The target, the regulatory protein RecX from Thioalkalivibrio: MPRSRSKADPADPDAALEAGLRLLVRREHSALELARKLAERGFERDAVDAALERARELDYLSDTRYADFIARHRTEQGYGEQRIRAELAHNGISNDTVNAAIDALEVNWTDQARGQLERHFRYPPDTREDEARMLRHLAGRGFSGGVAHQALAAWKDETP
The binder at the start, an 86-residue minibinder: RTEEEKEKIQFFFSLMLKYMEKTSTPEDRKALADFIEENPSLSSIFADVFEDFLNGSDSEAAEEGMEHALRMLLRMFRHLQEEKEQ

The predicted pose of the binder on its target:
């Protein structure tokens, strides 16, 4: 008998679905991400497509749940809206689904960016070089320039 | 089909719901672990996710993984029930 799933028939859609389920039980995936992983495991395109269709029908696979999962986790990790949108788009999530996931967070991005500054720098800026470094940090975390400037301004105003 | 089997399934559902709602007691977690060990088909599909749970891990990552896996299991269980009723 075959020893592992890596020896499965590459053309068998049931084998592809089983391999996909092993990934999906660990976390949400987008359809694009799951397709890529199954292709990397050697499954042929027709088998992958059939497995994805079946996984959607059974509600094992959902781009909506994936988008909500990413949006929530990246926000908790201190990432900004631009990072979340870029990551979701990279993983094949439609613009409408991205917008819905962002809206569902109900977060104030200026407050999120300010929290990130406070955690990373501990003290408000003293110099223009401090401000530039803080703005670069927020940009690297995926906050927009407008949000980043608002967060920095708010932090400076609240300190004596 | 027996009344004993129905009671076990209902008890398992209650344990899964408590875990996902974060209201499990230590006794509830042990009962859930025992049920998972008694059902090898669950172990074969969910092996990596359940390993940390069965070993008593309390990390946030292990708890989130377990919660996600139980939601997936509930989806699978619902579909099996719907197929029987057709």
């Amino acid at each position: 008998m075959p020893r592992s799933r890596s020896k499965a028939d590459p053309a068998d859609p049931d084998a592809a679905l089983e391999a996909g389920l092993r990934l999906l039980v660990r976390r949400e995936h987008s359809a694009l991400e799951l397709a890529r992983k199954l292709a990397e495991r050697g499954f042929e395109r027709d088998a992958v497509d059939a497995a994805l269709e079946r996984a959607r029908e059974l509600d094992y696979l959902s781009d909506t749940r994936y988008a909500d999962f990413i949006a929530r986790h990246r926000t908790e990790q201190g990432y900004g809206e631009q990072r979340i949108r870029a990551e979701l788009a990279h993983n094949g999530i439609s613009n409408d689904t991205v917008n819905a996931a962002i809206d569902a967070l109900e977060v104030n991005w200026t407050d999120q960016a300010r929290g990130q500054l406070e955690r990373h720098f501990r003290y408000p800026p003293d110099t223009r070089e401090d401000e530039a470094r803080m703005l670069r940090h927020l940009a690297g975390r995926g906050f927009s320039g407008g949000v980043a400037h608002q967060a920095l301004a708010a932090w400076k105003d609240e300190t004596p | 089909r027996t009344e004993e089997e129905k009671e076990k399934i209902q008890f398992f559902f209650s344990l899964m719901l408590k875990y996902m709602e974060k209201t499990s007691t230590p006794e509830d977690r042990k009962a859930l672990a025992d049920f998972i060990e008694e059902n090898p088909s669950l172990s074969s599909i969910f092996a990596d996710v359940f390993e940390d749970f069965l070993n008593g891990s309390d990390s946030e990552a292990a708890e989130e993984g377990m919660e996600h896996a139980l939601r997936m299991l509930l989806r699978m269980f619902r579909h099996l029930q719907e197929e029987k009723e057709q």

Where on RecX does this binder sit? It covers one face made of two neighbouring pieces. The first is a target helix carrying E18, L21, R22, L24, V25 and R26, which runs into a loop with R27 and E28. The second is the stretch around L58, D59 and Y60, with R65 and R72 close by. The surface is therefore mixed: a greasy strip of leucines and V25, the broad ring of Y60, several positive arginines and a few acids.

The binder meets it with its third and fourth helices. On helix 3, F46 and V49 rest against V25, and D48 pairs its negative charge with R26. On helix 4, H68 hydrogen-bonds to the backbone of L24, M72 lies against L24, V25 and Y60, R75 forms a salt bridge with D59, M76 touches Y60, and H79 reaches the backbone of L58.

Every structure and every verdict below is computed; nothing here has been measured at the bench. Each mutant is compared with the parent sequence, meaning the best design so far.

## F46->Y

What does a hydroxyl group do at the end of F46's ring? F46->Y leaves predicted affinity about where it was, so the parent sequence stays unchanged. The binder's F46 packs against the target's V25. Y46 keeps that contact and adds a hydrogen bond to Y60, while M72, further along the interface, loses its packing on L24 and V25. The gain and the loss may roughly cancel.

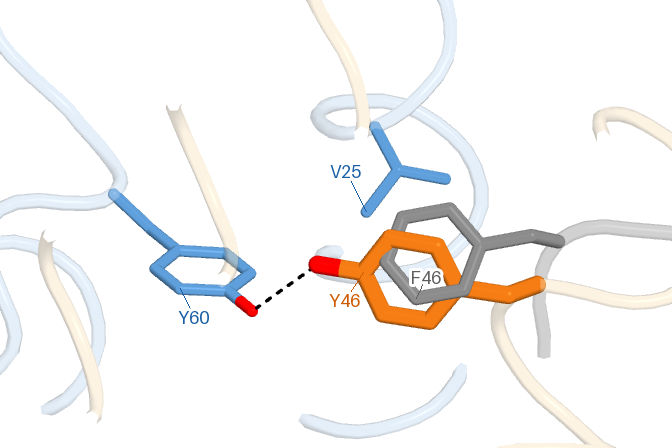
The F46->Y mutation, with the old side chain in gray, the new one in orange, and the target's V25 and Y60 in blue. Throughout, dashed lines are the polar contacts of just the one model drawn; a bond that most other predictions lack is treated as absent in the text.

## H79->N

Can a smaller polar side chain do the job of a histidine at the far end of helix 4? With H79->N, predicted affinity rises, and N79 joins the parent sequence. H79 packs on the target's L58 and hydrogen-bonds to its backbone. N79 keeps both contacts and adds a hydrogen bond to Y60. Asparagine is compact and polar, which probably suits a spot offering both a backbone and a tyrosine hydroxyl.

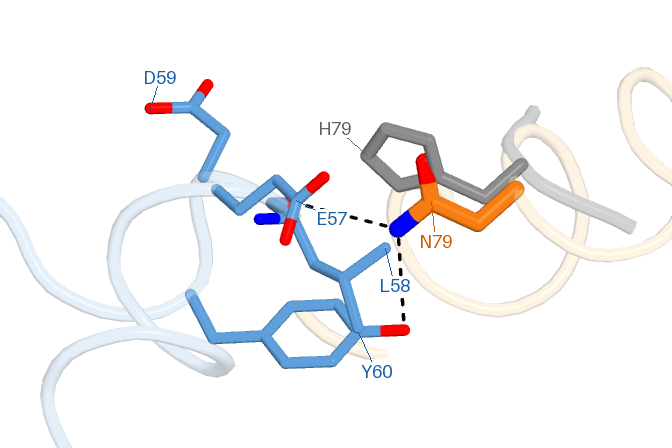
The H79->N mutation beside the target's E57, L58, D59 and Y60.

## E64->Q + A69->H

What if helix 4 loses a negative charge at E64 and gains a bulky ring at A69? The double mutant E64->Q + A69->H is inferior by the score, and neither mutation is kept. In the parent sequence both residues only graze the target. Afterwards Q64 packs on the target's F69, and H69 contacts R26 and hydrogen-bonds to its backbone. Meanwhile the binder's H68 loses its packing on V25 and R26, and D48 its packing on R26. The larger side chain at 69 may crowd its neighbours, but the two mutations are not separated here.

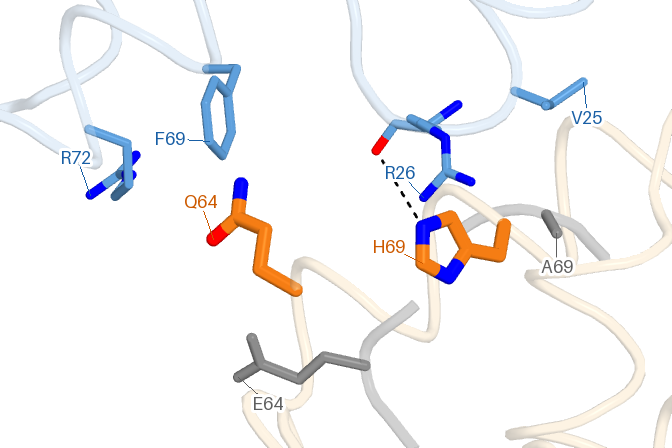
The E64->Q and A69->H mutations, with the old binder laid onto the new pose, near the target's V25, R26, F69 and R72.

## D48->L + H68->Y

Is more contact area worth a lost charge? D48->L + H68->Y tests this, and predicted affinity falls; the parent sequence stands. Y68 touches more of the target than H68 does, packing from L24 to E28 and hydrogen-bonding to the backbone of L24, R27 and E28. L48 packs on R22 and R26, but it cannot replace the salt bridge between D48 and R26. Losing that charge pair is a likely cost, though Y68 could share the blame.

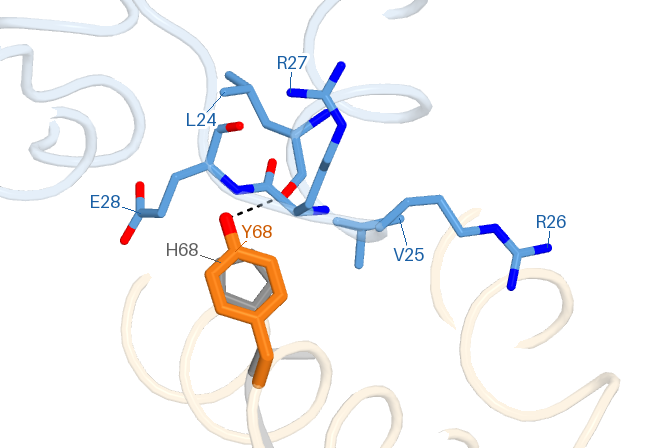
The H68->Y mutation along the target's L24, V25, R26, R27 and E28.

## E64->N + R75->E

What happens when the positive charge facing D59 is turned negative? The mutant E64->N + R75->E is inferior by the score, so R75 and E64 remain. R75 forms a salt bridge with the target's D59 and packs on D59, Y60 and R65. E75 keeps only the packing on Y60 and places a negative charge near the negative D59. New contacts elsewhere, S44 with E18 and D52 with R26, do not rescue the design. Repulsion at D59 is the plain suspect, while E64, which hardly met the target, simply loses touch with it as N64.

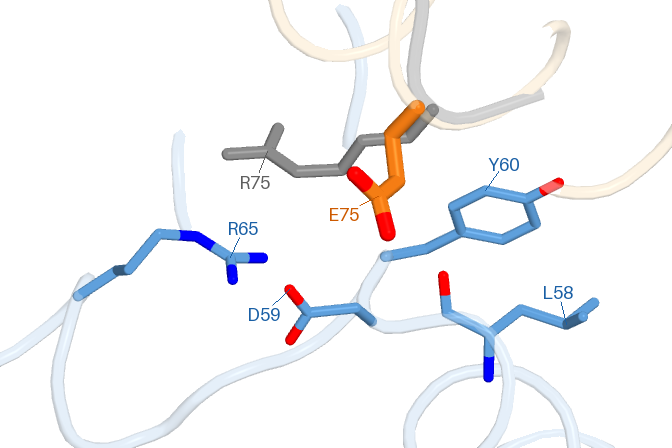
The R75->E mutation near the target's L58, D59, Y60 and R65.

## S44->V + N79->E

Can position 79 take a negative charge while S44, on helix 3, turns greasy? For S44->V + N79->E, predicted affinity falls a long way, and the parent sequence keeps S44 and N79. N79 had held L58 and Y60, whereas S44 had only brushed R22. In the mutant the model no longer settles on a trustworthy placement of the binder, so there are no new contacts to interpret. An added charge at 79 and a lost polar group at 44 are both possible causes, and this pair cannot tell them apart.

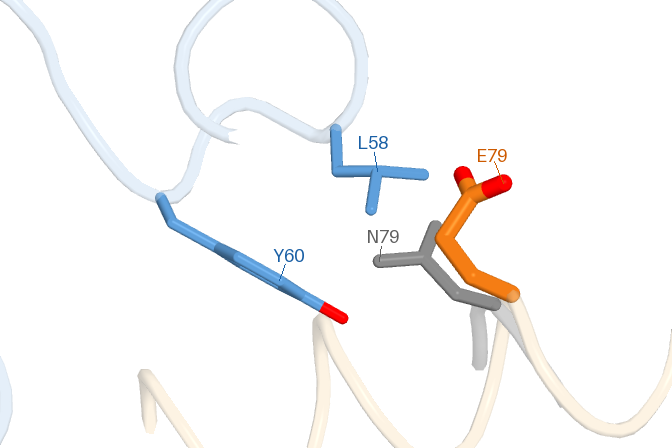
The N79->E mutation near the target's L58 and Y60.

## R75->K

If the positive charge at 75 matters, will lysine serve as well as arginine? R75->K scores level with the parent sequence, which therefore keeps R75. K75 retains the salt bridge with the target's D59 and the packing on D59 and Y60, and it adds a hydrogen bond to the backbone of D59. It gives up the packing on R65. The shared positive charge probably explains why the two are so close.

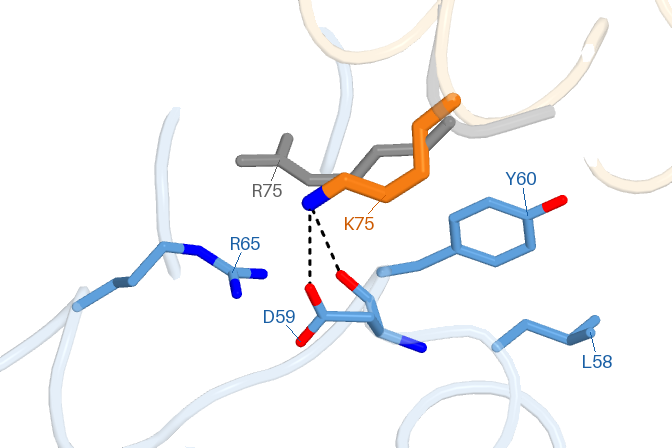
The R75->K mutation near the target's L58, D59, Y60 and R65.

## R75->Y

And if the charge goes but the bulk stays? R75->Y is inferior by the score, and R75 remains. Y75 still packs on the target's D59, Y60 and R65, just as the arginine did, but the salt bridge with D59 is gone. The binder's R78 moves in to pack on D59 and to hydrogen-bond to the backbone of L58, without making up the difference. Contact without charge appears to be too little here.

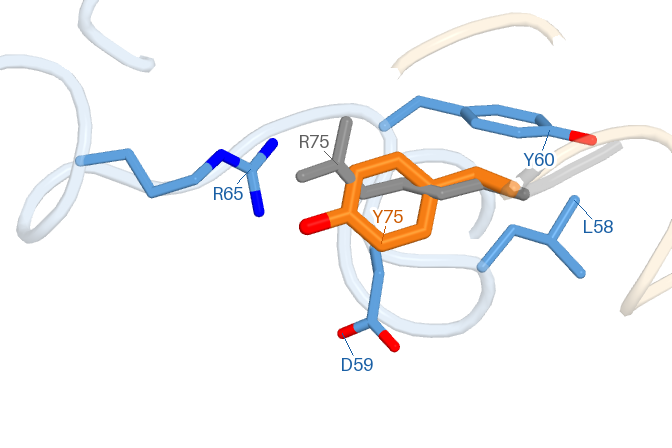
The R75->Y mutation near the target's L58, D59, Y60 and R65.

## N79->W

Could a large aromatic at 79 make more of L58 and Y60? With N79->W, predicted affinity drops steeply, and N79 stays. The asparagine packs on L58, hydrogen-bonds to its backbone and bonds to Y60. With tryptophan the model finds no binding pose it trusts, so the interface cannot be read. Tryptophan is probably too big for a place that a compact polar residue fills well.

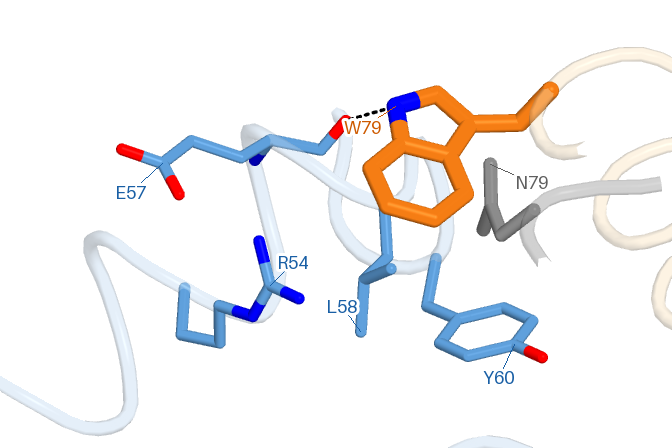
The N79->W mutation near the target's R54, E57, L58 and Y60.

## I36->V + H68->N

Does H68 need its ring? I36->V + H68->N is superior by the score, and both mutations enter the parent sequence. H68 packs on V25 through E28 and hydrogen-bonds to the backbone of L24. N68 packs only on R27, yet it hydrogen-bonds to the backbone of both L24 and V25. A small polar side chain may suit this exposed stretch of backbone. Position 36, on helix 2, touches no target residue before or after, but its share in the gain is not isolated. Around them, D52 takes over from D48 as the salt-bridge partner of R26, and S44 now bonds to E18.

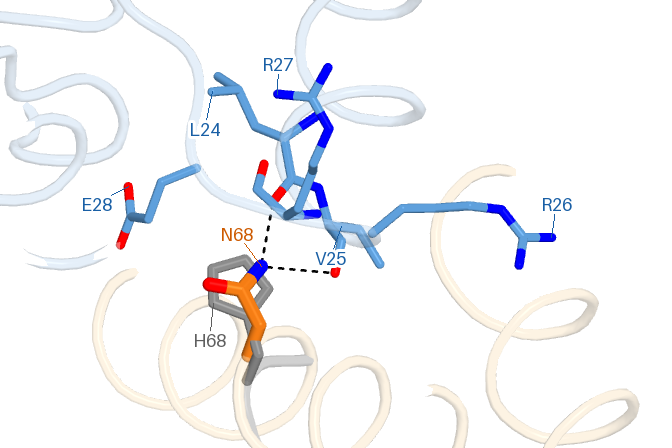
The H68->N mutation along the target's L24, V25, R26, R27 and E28.

## I45->A

How much does a greasy side chain on helix 3 contribute? I45->A cuts it back to a single methyl group, and predicted affinity falls, so I45 stays. The isoleucine packs on the target's L21 and V25. A45 merely grazes R22 and V25. The simplest reading is lost greasy contact.

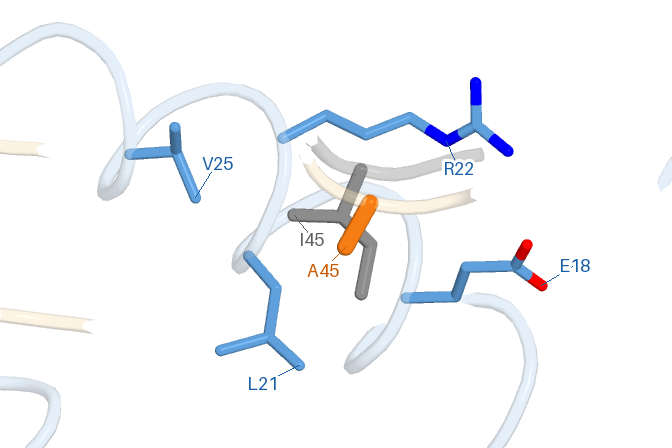
The I45->A mutation near the target's E18, L21, R22 and V25.

## F53->L

Can a residue that never meets the target change the result? F53->L does: it is superior by the score, and L53 joins the parent sequence. Neither F53 nor L53 touches RecX. Elsewhere D48 regains its salt bridge with R26, while D52 loses its own and V49 gives up its packing on V25 and R26. That exchange does not clearly account for the gain; a better fit inside the binder is possible, but the contacts cannot show it.

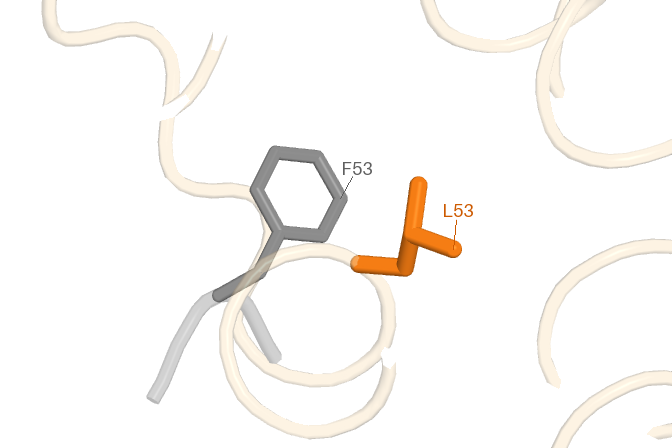
The F53->L mutation, with the old binder laid onto the new pose and no target residue close enough to be drawn.

## M72->Q

Would a hydrogen bond at the centre of helix 4 beat a greasy contact? For M72->Q, predicted affinity falls, and M72 stays. The methionine packs on the target's L24 and Y60. Q72 packs on V25 and Y60 and gains a hydrogen bond to the backbone of Y60. In the same model, D48 loses its salt bridge with R26, and R75 loses one with E28. A polar side chain is probably a poor match for this greasy patch, even with a new hydrogen bond.

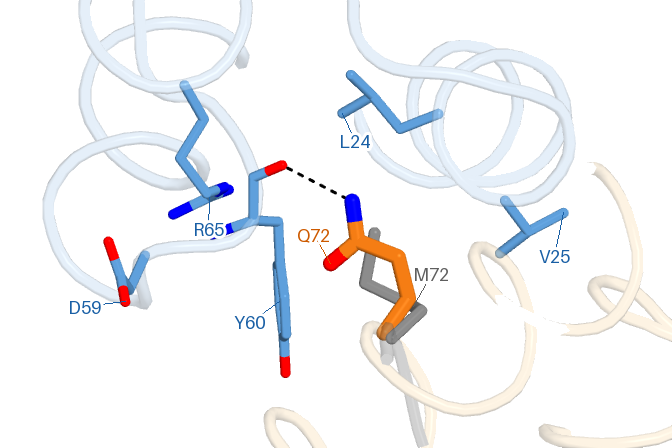
The M72->Q mutation near the target's L24, V25, D59, Y60 and R65.

## A69->S

What can one extra hydroxyl do where helix 4 passes close to V25? With A69->S, predicted affinity falls heavily, and A69 stays. The alanine only brushes V25. S69 hydrogen-bonds to the backbone of V25 through its side chain, and the two backbones bond to each other as well. D48 gives up its salt bridge with R26, but I45 and V49 gain packing. On contacts alone, so large a fall is not explained.

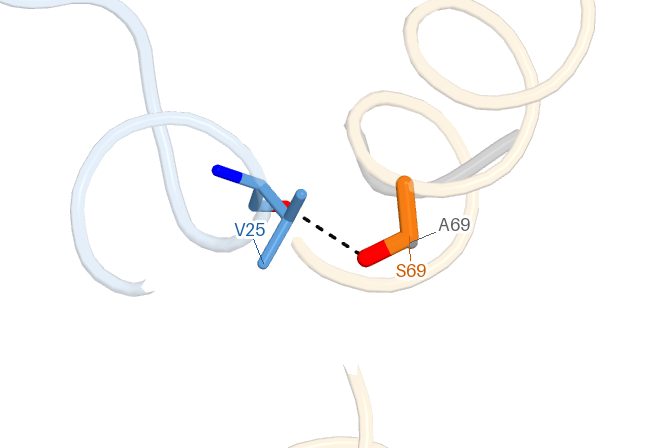
The A69->S mutation beside the target's V25.

## E51->Y + M72->F

If 72 wants something greasy, is a bigger greasy residue better? E51->Y + M72->F is far inferior by the score, and the parent sequence keeps E51 and M72. F72 touches more than the methionine does: L21 and V25 as well as L24 and Y60. Position 51 has no target contact in either form. The rigid ring may fit less well than flexible methionine, but E51->Y could also be responsible.

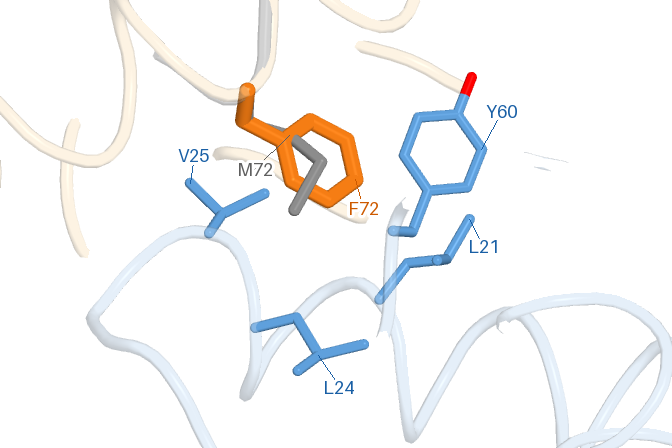
The M72->F mutation near the target's L21, L24, V25 and Y60.

## M20->L

What about a swap of one greasy residue for another on helix 1, away from the target? M20->L lowers predicted affinity, and M20 stays. Neither side chain touches RecX. At the interface, E64 gains a salt bridge with R72, while R75 loses its salt bridge with E28. These shifts point both ways and leave the result unexplained.

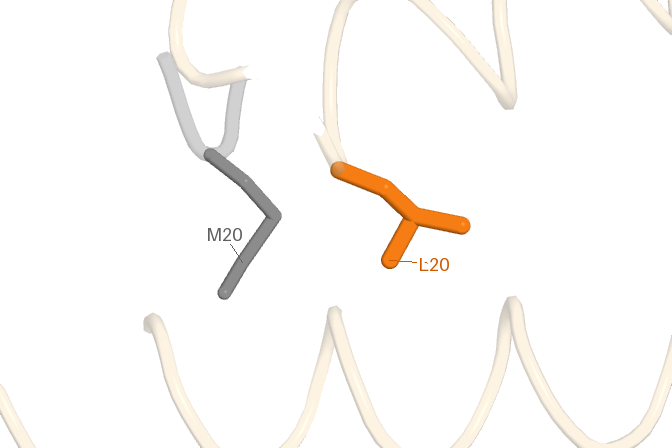
The M20->L mutation, with the old binder laid onto the new pose and no target residue close enough to be drawn.

## A61->E + M72->Q

Does glutamine at 72 fare differently with a new negative charge at 61? A61->E + M72->Q is inferior by the score, so both original residues stay. Position 61 makes no target contact before or after. Q72 this time packs on L24, V25 and Y60 and hydrogen-bonds to the backbone of Y60. D52 and E64 gain salt bridges with R26 and R72, while R75 loses its own with E28. The polar side chain in a greasy patch remains a reasonable suspect, although the part played by E61 is unknown.

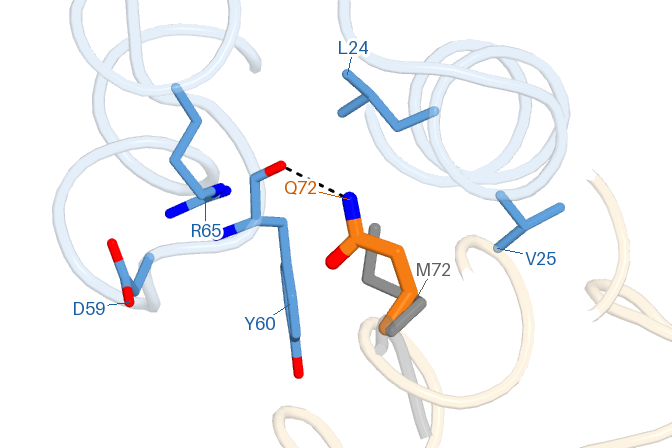
The M72->Q mutation, in the mutant that also carries A61->E, near the target's L24, V25, D59, Y60 and R65.

## F46->L

Does position 46 need a ring, or just something greasy? F46->L sends predicted affinity sharply down, and F46 stays. The phenylalanine packs on the target's V25; L46 has no steady contact with the target at all. S44 also loses its hydrogen bond to E18, and R78 its salt bridge with D59. Leucine is smaller and has no ring, so it probably cannot fill the same space.

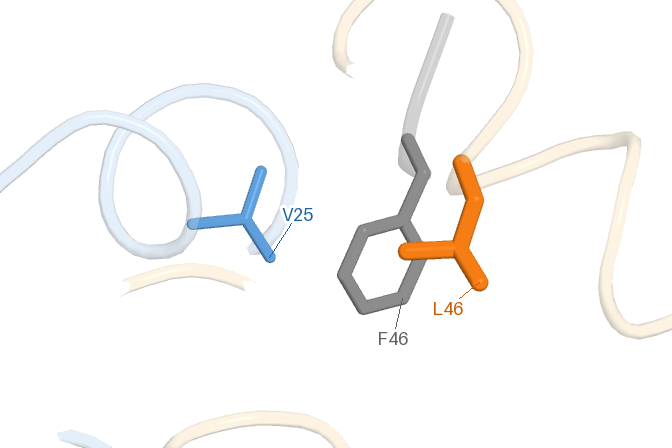
The F46->L mutation beside the target's V25.

## The design that stands

The overall best carries H79->N, I36->V, H68->N and F53->L: RTEEEKEKIQFFFSLMLKYMEKTSTPEDRKALADFVEENPSLSSIFADVFEDLLNGSDSEAAEEGMENALRMLLRMFRNLQEEKEQ

By the score it is far superior to the starting design, and its interface is modelled with confidence. On helix 3, S44 bonds to E18 and R22, I45 packs on L21, F46 on V25, and D48 pairs with R26. On helix 4, N68 holds the backbone of L24 and V25, M72 covers L24 and Y60, R75 pairs with E28, R78 pairs with D59, and N79 holds L58 and Y60.

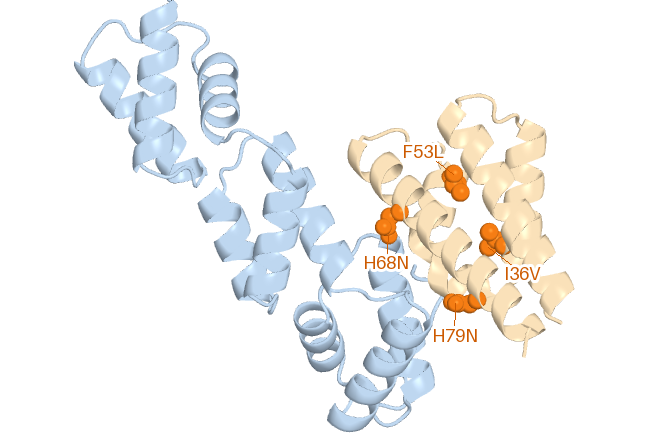
The whole final complex, with the target in pale blue, the binder in pale orange, and the side chains that differ from the start as orange spheres.

## What this target wants

What do the predictions favor? Against the greasy strip of L21, L24 and V25, they favor an aromatic ring at 46, where tyrosine does as well as phenylalanine and leucine does badly. They favor a full-sized greasy side chain at 45 and methionine at 72. Glutamine at 72 lowers the prediction both times it appears; phenylalanine there also does poorly, but only alongside E51->Y.

Near D59 and E28, they favor a positive charge at 75. Lysine matches arginine, tyrosine falls short, and glutamate falls short in company with E64->N. Where the target offers its backbone, they favor compact polar residues. Asparagine at 79 is the clearest case, since tryptophan there fails on its own and glutamate fails alongside S44->V. Asparagine at 68 also looks good, though it arrived together with I36->V.

Position 69 seems to want to stay a small alanine: serine is strongly disfavored, and histidine loses ground in a pair. A negative charge at 48 makes sense opposite R26, but its only replacement was tested together with H68->Y, so that lesson is tentative.

Two cautions remain. More contacts, or one more hydrogen bond, do not guarantee a better prediction, as Q72 and S69 show. And residues far from the target still count: F53->L helps and M20->L hurts, for reasons the interface does not reveal.